# Mutating a minibinder against a Streptomyces fibronectin type III domain-containing protein

The target was a fibronectin type III domain-containing protein from Streptomyces.

Target sequence: MRRYAYLAMGALASGSLLLSWCGTAEAATAPVIKPVRSVRPLDTTPPPAPAGLQTTVDPAARQVTVKWSAVTAPDLAGYLVYRSDTTPVALDPAHLRSTATPFKSLQFFDYPPFTGATYYYVVVAVDTSGNRSASAPLAVTTIDRTPPPAPTGVTGSMDPVAGTYTLSWNAPTDPDTAGYRIAYCSSGFNDPCFVIASDPALPRTQTSLTSPWPAGYKVLYQEVCAEDTHFLRACTQVTVQAPQ

Starting binder sequence: MRSFVVPLTKKSIEIIEAVIELLKGLRKEELNEKSLEKLKEELEKEFPGLKFEVSLKDVYDEIRLKIIVSDKKDPDKIVFYNELEERNLDKILK

Predicted structure:
Amino acid sequence: MRRYAYLAMGALASGSLLLSWCGTAEAATAPVIKPVRSVRPLDTTPPPAPAGLQTTVDPAARQVTVKWSAVTAPDLAGYLVYRSDTTPVALDPAHLRSTATPFKSLQFFDYPPFTGATYYYVVVAVDTSGNRSASAPLAVTTIDRTPPPAPTGVTGSMDPVAGTYTLSWNAPTDPDTAGYRIAYCSSGFNDPCFVIASDPALPRTQTSLTSPWPAGYKVLYQEVCAEDTHFLRACTQVTVQAPQ
Amino acid sequence: MRSFVVPLTKKSIEIIEAVIELLKGLRKEELNEKSLEKLKEELEKEFPGLKFEVSLKDVYDEIRLKIIVSDKKDPDKIVFYNELEERNLDKILK
Repeated sequence: MRRYAYLAMGALASGSLLLSWCGTAEAATAPVIKPVRSVRPLDTTPPPAPAGLQTTVDPAARQVTVKWSAVTAPDLAGYLVYRSDTTPVALDPAHLRSTATPFKSLQFFDYPPFTGATYYYVVVAVDTSGNRSASAPLAVTTIDRTPPPAPTGVTGSMDPVAGTYTLSWNAPTDPDTAGYRIAYCSSGFNDPCFVIASDPALPRTQTSLTSPWPAGYKVLYQEVCAEDTHFLRACTQVTVQAPQ
Repeated sequence: MRSFVVPLTKKSIEIIEAVIELLKGLRKEELNEKSLEKLKEELEKEFPGLKFEVSLKDVYDEIRLKIIVSDKKDPDKIVFYNELEERNLDKILK
């Protein structure tokens, strides 16, 4: 048995196993090992909740951009984004607007209906163990992109004695109609129609317009268009014929 | 901002027909500052004594062509107003 041979070899250049190979022994060659829990069967510690939520609304793109501050967690898998019409925001698949796979970007583009409705956004941080923390809800109000209802009861008549014609329509019953535009369509409603009357629009309280009849015409194809404060329009066609 | 109500006249119909003819053959992508300046120049050649203000107006995701016509000797007198919505541009353009 060669106890000293080991040591001698270590010591030898080796030497003494150089003793360093007694190393062993150098339990000291094993620094204090901080317990690393490589097994995490019950990691129940959620990441910090996302904070600093901000939104921007782009009505032209019908887009809401949601931004937030980065969550600092070594085991962060990413984020999910939820939207609801109401609070509290239910964190279920029906309200999930992002992909179901957590993502690491700090912004999300959403395309809700732009009906003037208010939506509530929640950003959820998810760690690699599936633990979650939700932000406070952030309210966003969209701009209504729905045009007003088209005018009803639209009629036209020509007065050959006065040399004029009158377009008439019913008073609006909706809150969104702000005024009216008149259009002319060349030889029929399949031809281009040109908005031709006032700027600004005729007021919401106006329900008729009398104009000179253009000389040499037997029929006019026109539109009466309701317009809202965002210049969205819906039109009703009207034909005016000169009497025989 | 000028405020006006302008009747439909034979002259206004002639202007509309000229606008349609000048826009034929253009694609929507070709509507820009340069093509609008050309449109203005051609309209002023055809209707001497009139001044044309031609612009694109962006209403959310819709473009509209706006043309205001005044007397060259009296720019505050609006002779004709017209605005061509995208649905009607699409009937003229390629």

All structures and binding outcomes described here were computed, not measured.

## Trial 1: Y60F and E85R

Once Y60F and E85R were introduced, the binder was predicted to bind far more weakly. The binder's loop residue Tyr60 had rested against target Ile143, His230 and Leu232, while Glu85, in strand 3, formed a salt bridge with target Arg233. The mutant could not be placed reliably, though repulsion between two arginines was a plausible cause. The starting design remained the template, the best design so far.

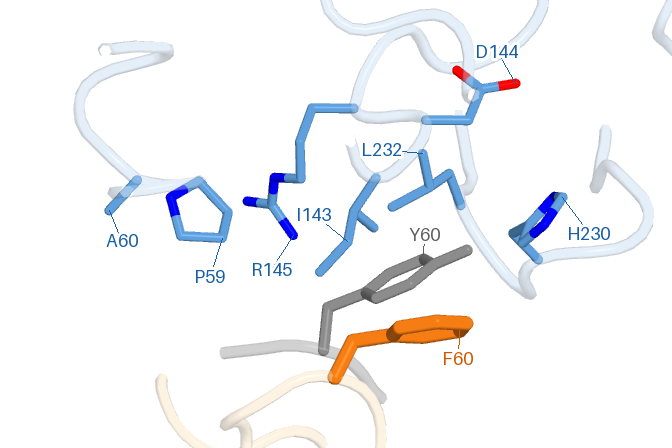
Y60F near target Ile143, His230 and Leu232, with the old side chain gray, the new one orange and target residues blue. Only one of the repeated predictions is pictured each time, with dashes for its possible hydrogen bonds; only those that persist from model to model count as bonds in the text.

## Trial 2: S3F and Y60Q

Compared with the template, S3F and Y60Q produced equivalent predicted binding. The binder's Ser3 had only grazed the target, whereas Phe3 reached target Pro200 and Leu202. Gln60 lost target His230 but kept Ile143 and Leu232 and made a backbone hydrogen bond to Arg145, suggesting that a ring was dispensable here. Neither mutation was kept.

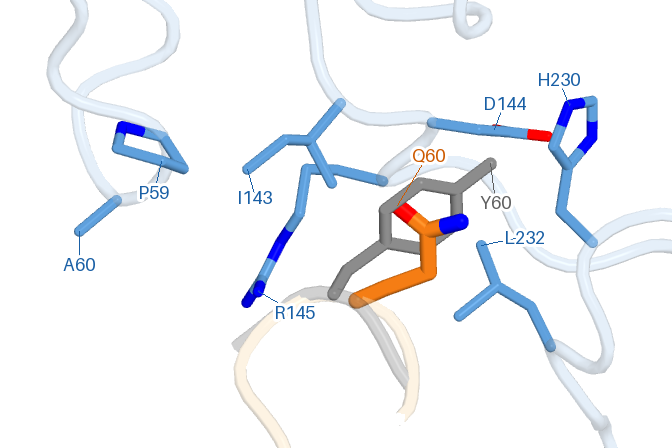
Y60Q with target Ile143, Arg145, His230 and Leu232.

## Trial 3: R64Y, K91R and I92D

After R64Y, K91R and I92D, predicted affinity was much lower. Tyr64 preserved the binder's hydrogen bond to the backbone of target Phe231. In binder helix 3, however, Lys91 had bonded to the backbone of target Phe189 and Asp191, and both it and Ile92 had touched Pro192. Neither replacement held a lasting contact, which may explain why the binder shifted. The template stood.

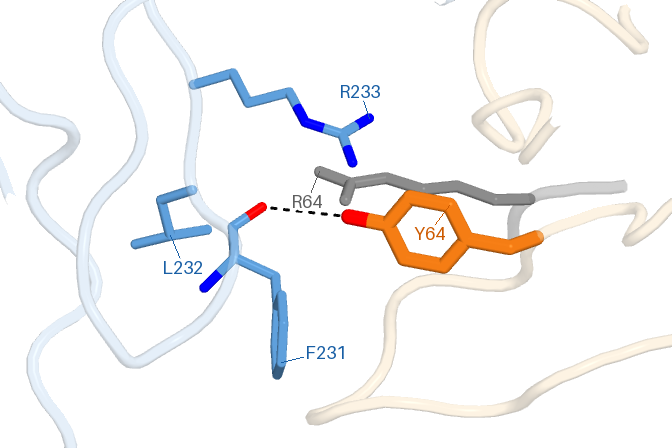
R64Y with target Phe231, Leu232 and Arg233.

## Trial 4: V5F and N82F

V5F and N82F likely favored complex formation, according to the prediction. In the binder's N-terminal loop, Phe5 kept valine's contact with target Ser198 and also reached Leu209. In strand 3, Phe82 replaced a polar amide beside target Phe194. Either ring could have helped by burying more nonpolar surface. This design became the template.

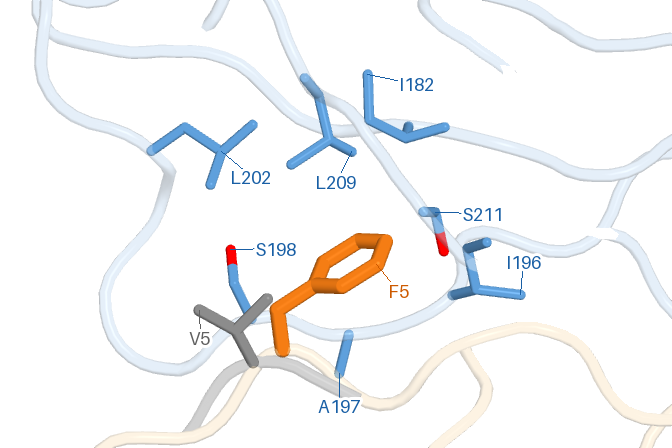
V5F with target Ile196, Ser198 and Leu209.

## Trial 5: E83Y, L84M and I92F

In terms of predicted binding, E83Y, L84M and I92F were a step backward. The binder's Tyr83 kept the backbone pairing with target Val195 and reached Ala197, but traded a salt bridge with Arg233 for a hydrogen bond. Met84 added target Pro192 to its Phe194 contact, and Phe92 stayed on Pro192. The extra contacts perhaps failed to repay the lost charge pair, and all three mutations were dropped.

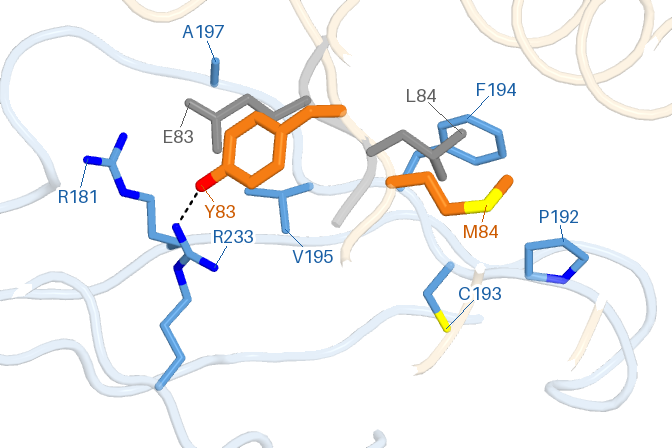
E83Y and L84M with target Pro192, Phe194, Val195 and Arg233.

## Trial 6: F4W and R64Q

With F4W and R64Q in place, the binder became a weaker predicted binder. Trp4 still lay against target Asp199 but lacked Phe4's backbone hydrogen bond to it. In binder strand 2, Gln64 removed a positive charge near target Arg233 but lost the bond to Phe231's backbone. Either missing bond could have mattered. The template was unchanged.

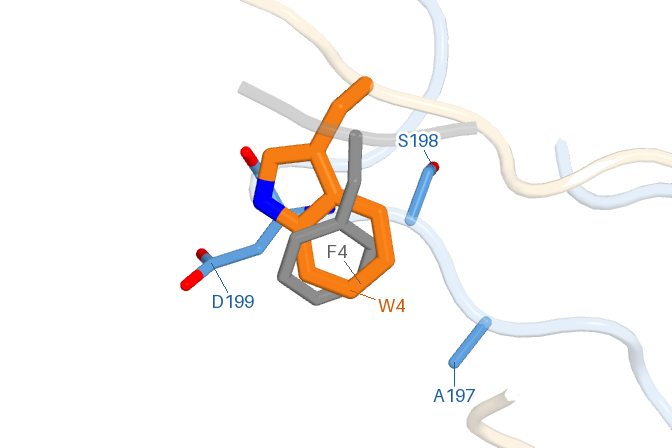
F4W with target Ala197, Ser198 and Asp199.

## Trial 7: L84F, E85K and K91F

Relative to the template, L84F, E85K and K91F produced much looser modelled binding. The binder's Phe84 stayed on target Phe194, but Lys85 could not form glutamate's salt bridge with Arg233. Phe91 still touched target Pro192, yet had no amino group to bond with Phe189's backbone. Losing two polar anchors probably hurt, and the set was discarded.

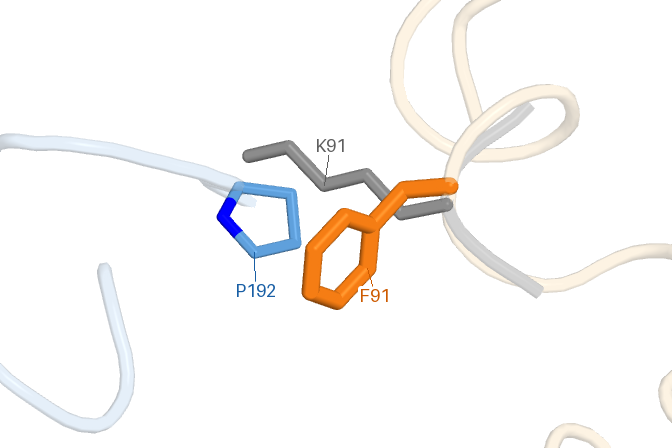
K91F beside target Pro192, with the old binder laid onto the new pose.

## Trial 8: F4D and L84N

After F4D and L84N, predicted affinity was about the same. The binder's Asp4 lost the backbone bond to target Asp199, but neighboring Ser3 took it over, and Phe5 gained target Ile196 and Leu202. The loop apparently compensated by rearranging. Asn84 maintained leucine's contact with target Phe194 despite being polar. The template stayed.

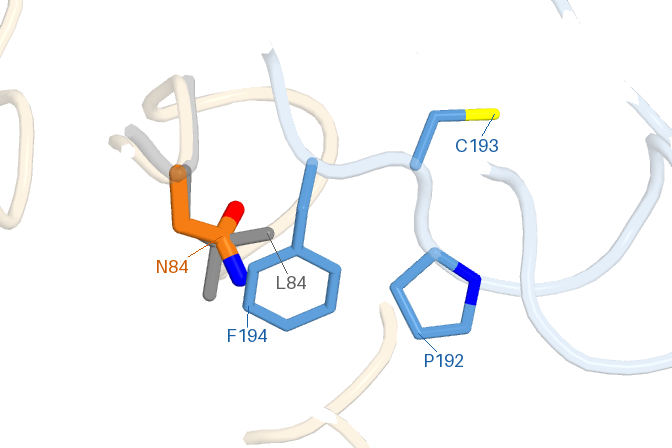
L84N with target Pro192, Cys193 and Phe194.

## Trial 9: L8I and N88F

L8I and N88F were predicted to disfavor complex formation. The binder's Ile8 kept leucine's contacts with target Tyr184 and Ile196 but not Leu220. In helix 3, Phe88 still sat against target Pro192 and Cys193, but its ring could not replace asparagine's hydrogen bond to the Cys193 backbone. Either loss might have been responsible, and neither mutation was retained.

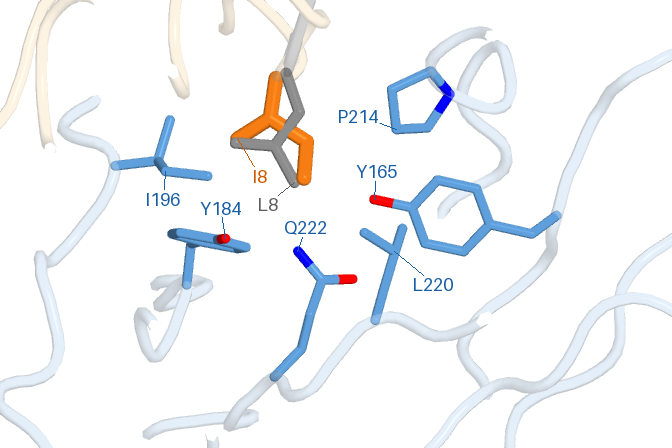
L8I with target Tyr184, Ile196 and Leu220.

## Trial 10: R64L, L84K and I92H

For predicted binding, R64L, L84K and I92H were a large step backward. The binder's Leu64 gave up the hydrogen bond to target Phe231, while Lys84 left target Phe194 and sat near target Arg2, a like charge. His92 kept target Pro192 and added Asp191, so the first two changes seemed the likelier causes. The template held.

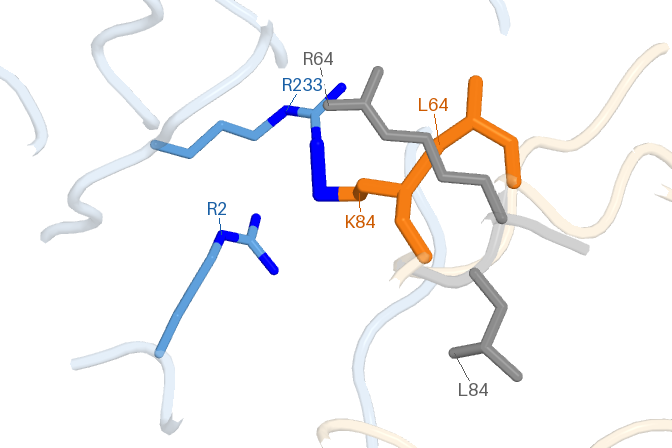
L84K and R64L with target Arg2 and Arg233, the old binder laid onto the new pose.

## Trial 11: E17D, E83D and I92R

Once E17D, E83D and I92R were introduced, the binder was expected to bind more weakly. Both shortened acids kept their partners, binder Asp17 bonding to target Ser186 and binder Asp83 pairing with target Arg233, although Asp83 made less contact with Val195. Arg92 lost isoleucine's hold on target Pro192, whose nonpolar ring probably suited a charged neighbor poorly. None was carried forward.

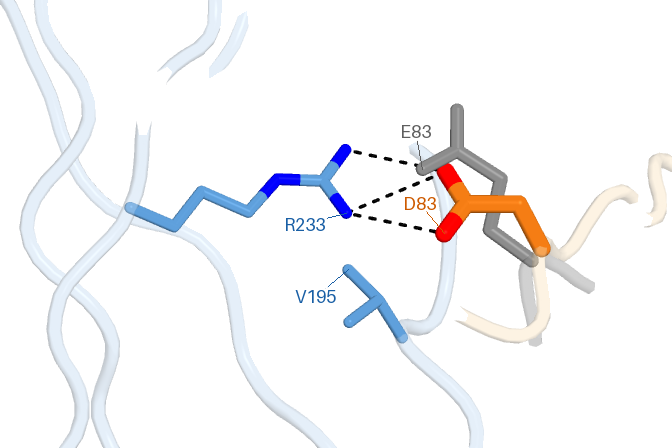
E83D with target Val195 and Arg233.

## Trial 12: I13V, R64L and E85D

Against the template, I13V, R64L and E85D produced far looser predicted binding. In binder helix 1, the smaller Val13 kept target Tyr184 and Tyr217 but lost Pro214. Leu64 again lacked the bond to target Phe231. Asp85 lost the salt bridge to target Arg233 despite keeping its charge, suggesting that reach mattered too. The template remained.

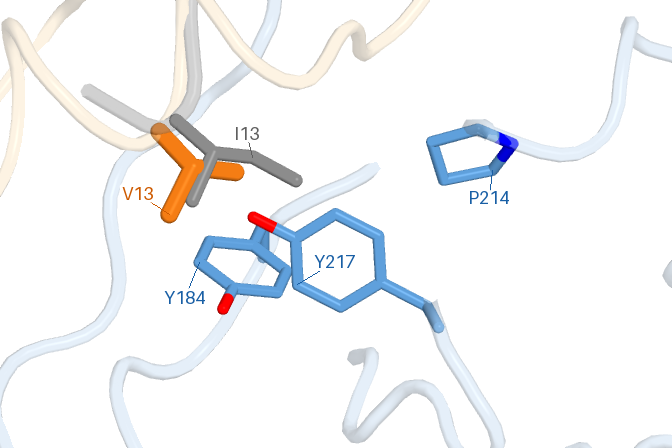
I13V with target Tyr184, Pro214 and Tyr217.

## Trial 13: S3E, E17K and F80D

After S3E, E17K and F80D, predicted affinity was higher. The binder's Glu3 settled against target Pro200, and nearby Val6 gained contact with target Ala197. Lys17 gave up glutamate's hydrogen bond to target Ser186 and only brushed Tyr217, while neither residue at binder position 80 engaged the target consistently. These modest changes did not clearly explain the gain. This design became the template.

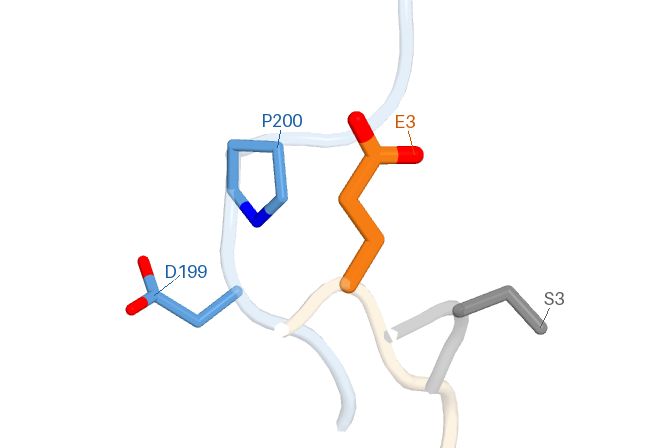
S3E with target Asp199 and Pro200.

## Trial 14: E83D and L84I

E83D and L84I likely left complex formation unaffected in the model. The binder's Asp83 preserved both the backbone pairing with target Val195 and the salt bridge with Arg233, and Ile84 stayed on Phe194. This pointed toward E17D or I92R as the problem in trial 11, although the template had since changed. Neither mutation was adopted.

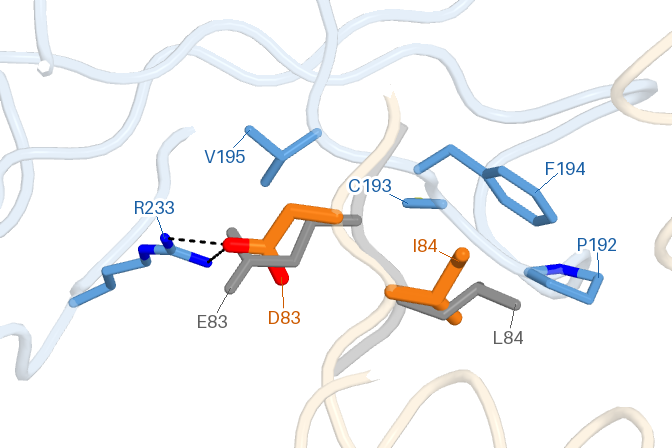
E83D and L84I with target Phe194, Val195 and Arg233.

## Trial 15: I13F and E85T

In predicted binding, I13F and E85T fell far behind the template. The binder's Ile13 had nestled among target Tyr184, Pro214 and Tyr217, whereas Phe13 only skimmed the tyrosines, perhaps because its rigid ring fitted poorly. Neutral Thr85 could not form a salt bridge with target Arg233. Both mutations were set aside.

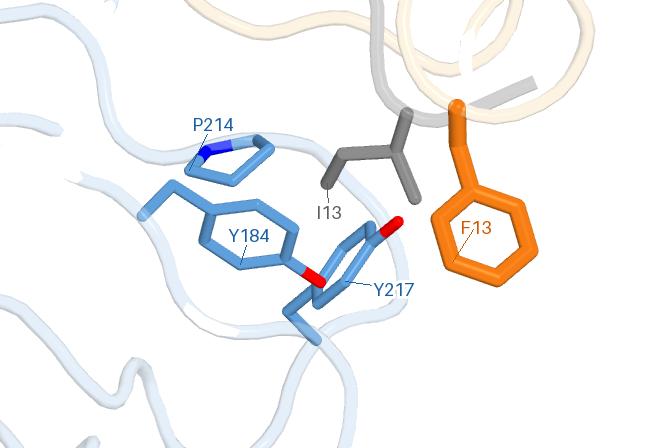
I13F with target Tyr184, Pro214 and Tyr217.

## Trial 16: V6P, V19T and K91D

With V6P, V19T and K91D introduced, the binder became a much weaker predicted binder. Proline lacks a backbone NH, and binder Pro6 lost valine's backbone bond to target Ala197, while Phe4's bond to target Asp199 also disappeared. Thr19 stayed on target Phe194. Asp91 lost all of lysine's contacts, plausibly because a carboxylate cannot donate hydrogen bonds to backbone carbonyls. The template was kept.

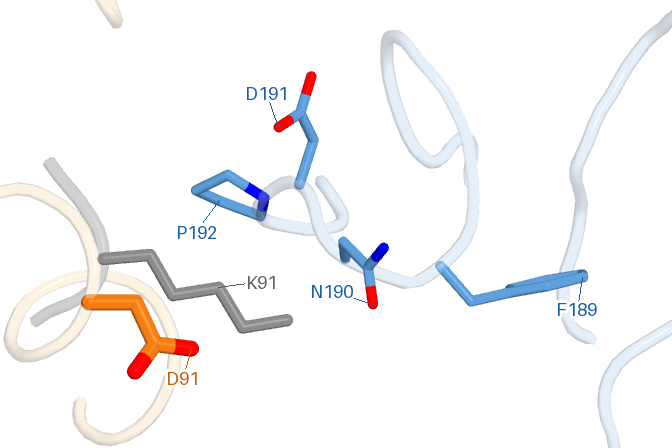
K91D with target Phe189, Asp191 and Pro192.

## Trial 17: L8I and Y81F

Compared with the template, L8I and Y81F gave equivalent computed binding. The binder's Phe81 retained target Ile196, Ser198 and Asp199 and added Val195, so the hydroxyl appeared dispensable. Ile8 matched leucine's contacts with target Tyr184 and Ile196. That cast suspicion on N88F in trial 9, though the present template already lacked the Leu220 contact. Neither mutation was kept.

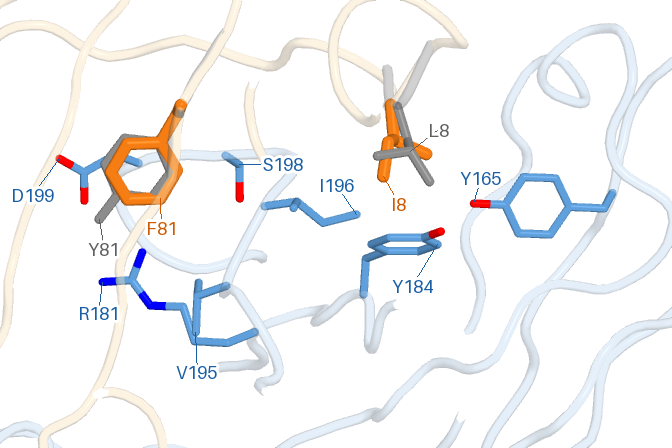
Y81F and L8I with target Tyr184, Val195, Ile196 and Asp199.

## Trial 18: K57R and N88L

After K57R and N88L, predicted affinity was much lower. In binder strand 1, Arg57 made closer contact with target Phe231 but approached the like-charged Arg181. Leu88 lost the hydrogen bond to target Cys193, and binder Arg87 and Lys91 lost their links to target Glu223 and Phe189, suggesting that helix 3 had loosened. The template was unchanged.

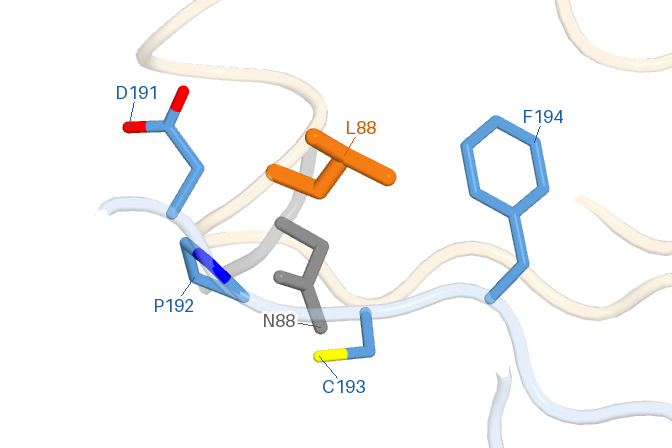
N88L with target Pro192, Cys193 and Phe194.

## The final design

The best design came from trial 13 and carried S3E, V5F, E17K, F80D and N82F. It was predicted to bind far better than the starting design, with a confidently modelled interface.

Final binder sequence: MREFFVPLTKKSIEIIKAVIELLKGLRKEELNEKSLEKLKEELEKEFPGLKFEVSLKDVYDEIRLKIIVSDKKDPDKIVDYFELEERNLDKILK

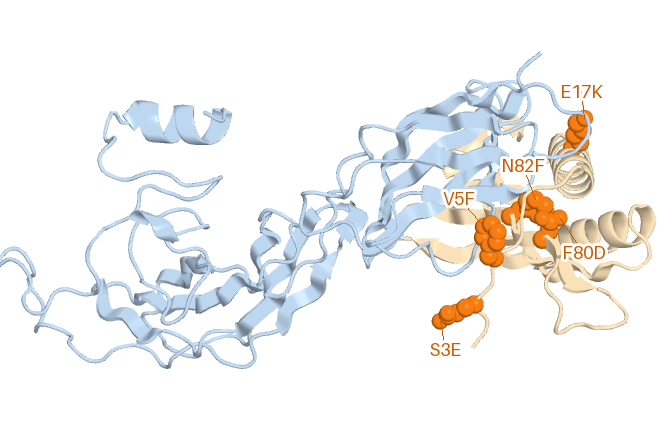
The final complex, with the target pale blue, the binder pale orange and side chains that differ from the start as orange spheres.

## What the predictions favored

Every trial combined mutations, so preferences at single positions remained inferences.

The predictions favored nonpolar cover for the target's Tyr184, Phe194 and Ile196, supplied by binder Leu8, Ile13, Ile16, Val19, Ile20, Tyr81 and Phe82. Phenylalanines at binder positions 5 and 82 helped as a pair. Isoleucine suited position 13 near target Tyr217, and position 92 against target Pro192.

They also favored acids facing target Arg233: glutamate or aspartate at binder position 83, and glutamate at 85. Hydrogen bonds to the target's backbone came from the side chains of binder Arg64, Asn88 and Lys91, and from the main chain at positions 4, 6 and 83. Salt bridges from binder Asp61, Lys66 and Arg87 to target Arg145, Asp199 and Glu223 were present but never tested by mutating those residues.

Binder positions 3, 60 and 84 accepted some variety. Changes to avoid, judging by the predictions, were replacing Glu85, Arg64, Asn88 or Lys91, putting proline at position 6, and placing a charge at 84 or 92.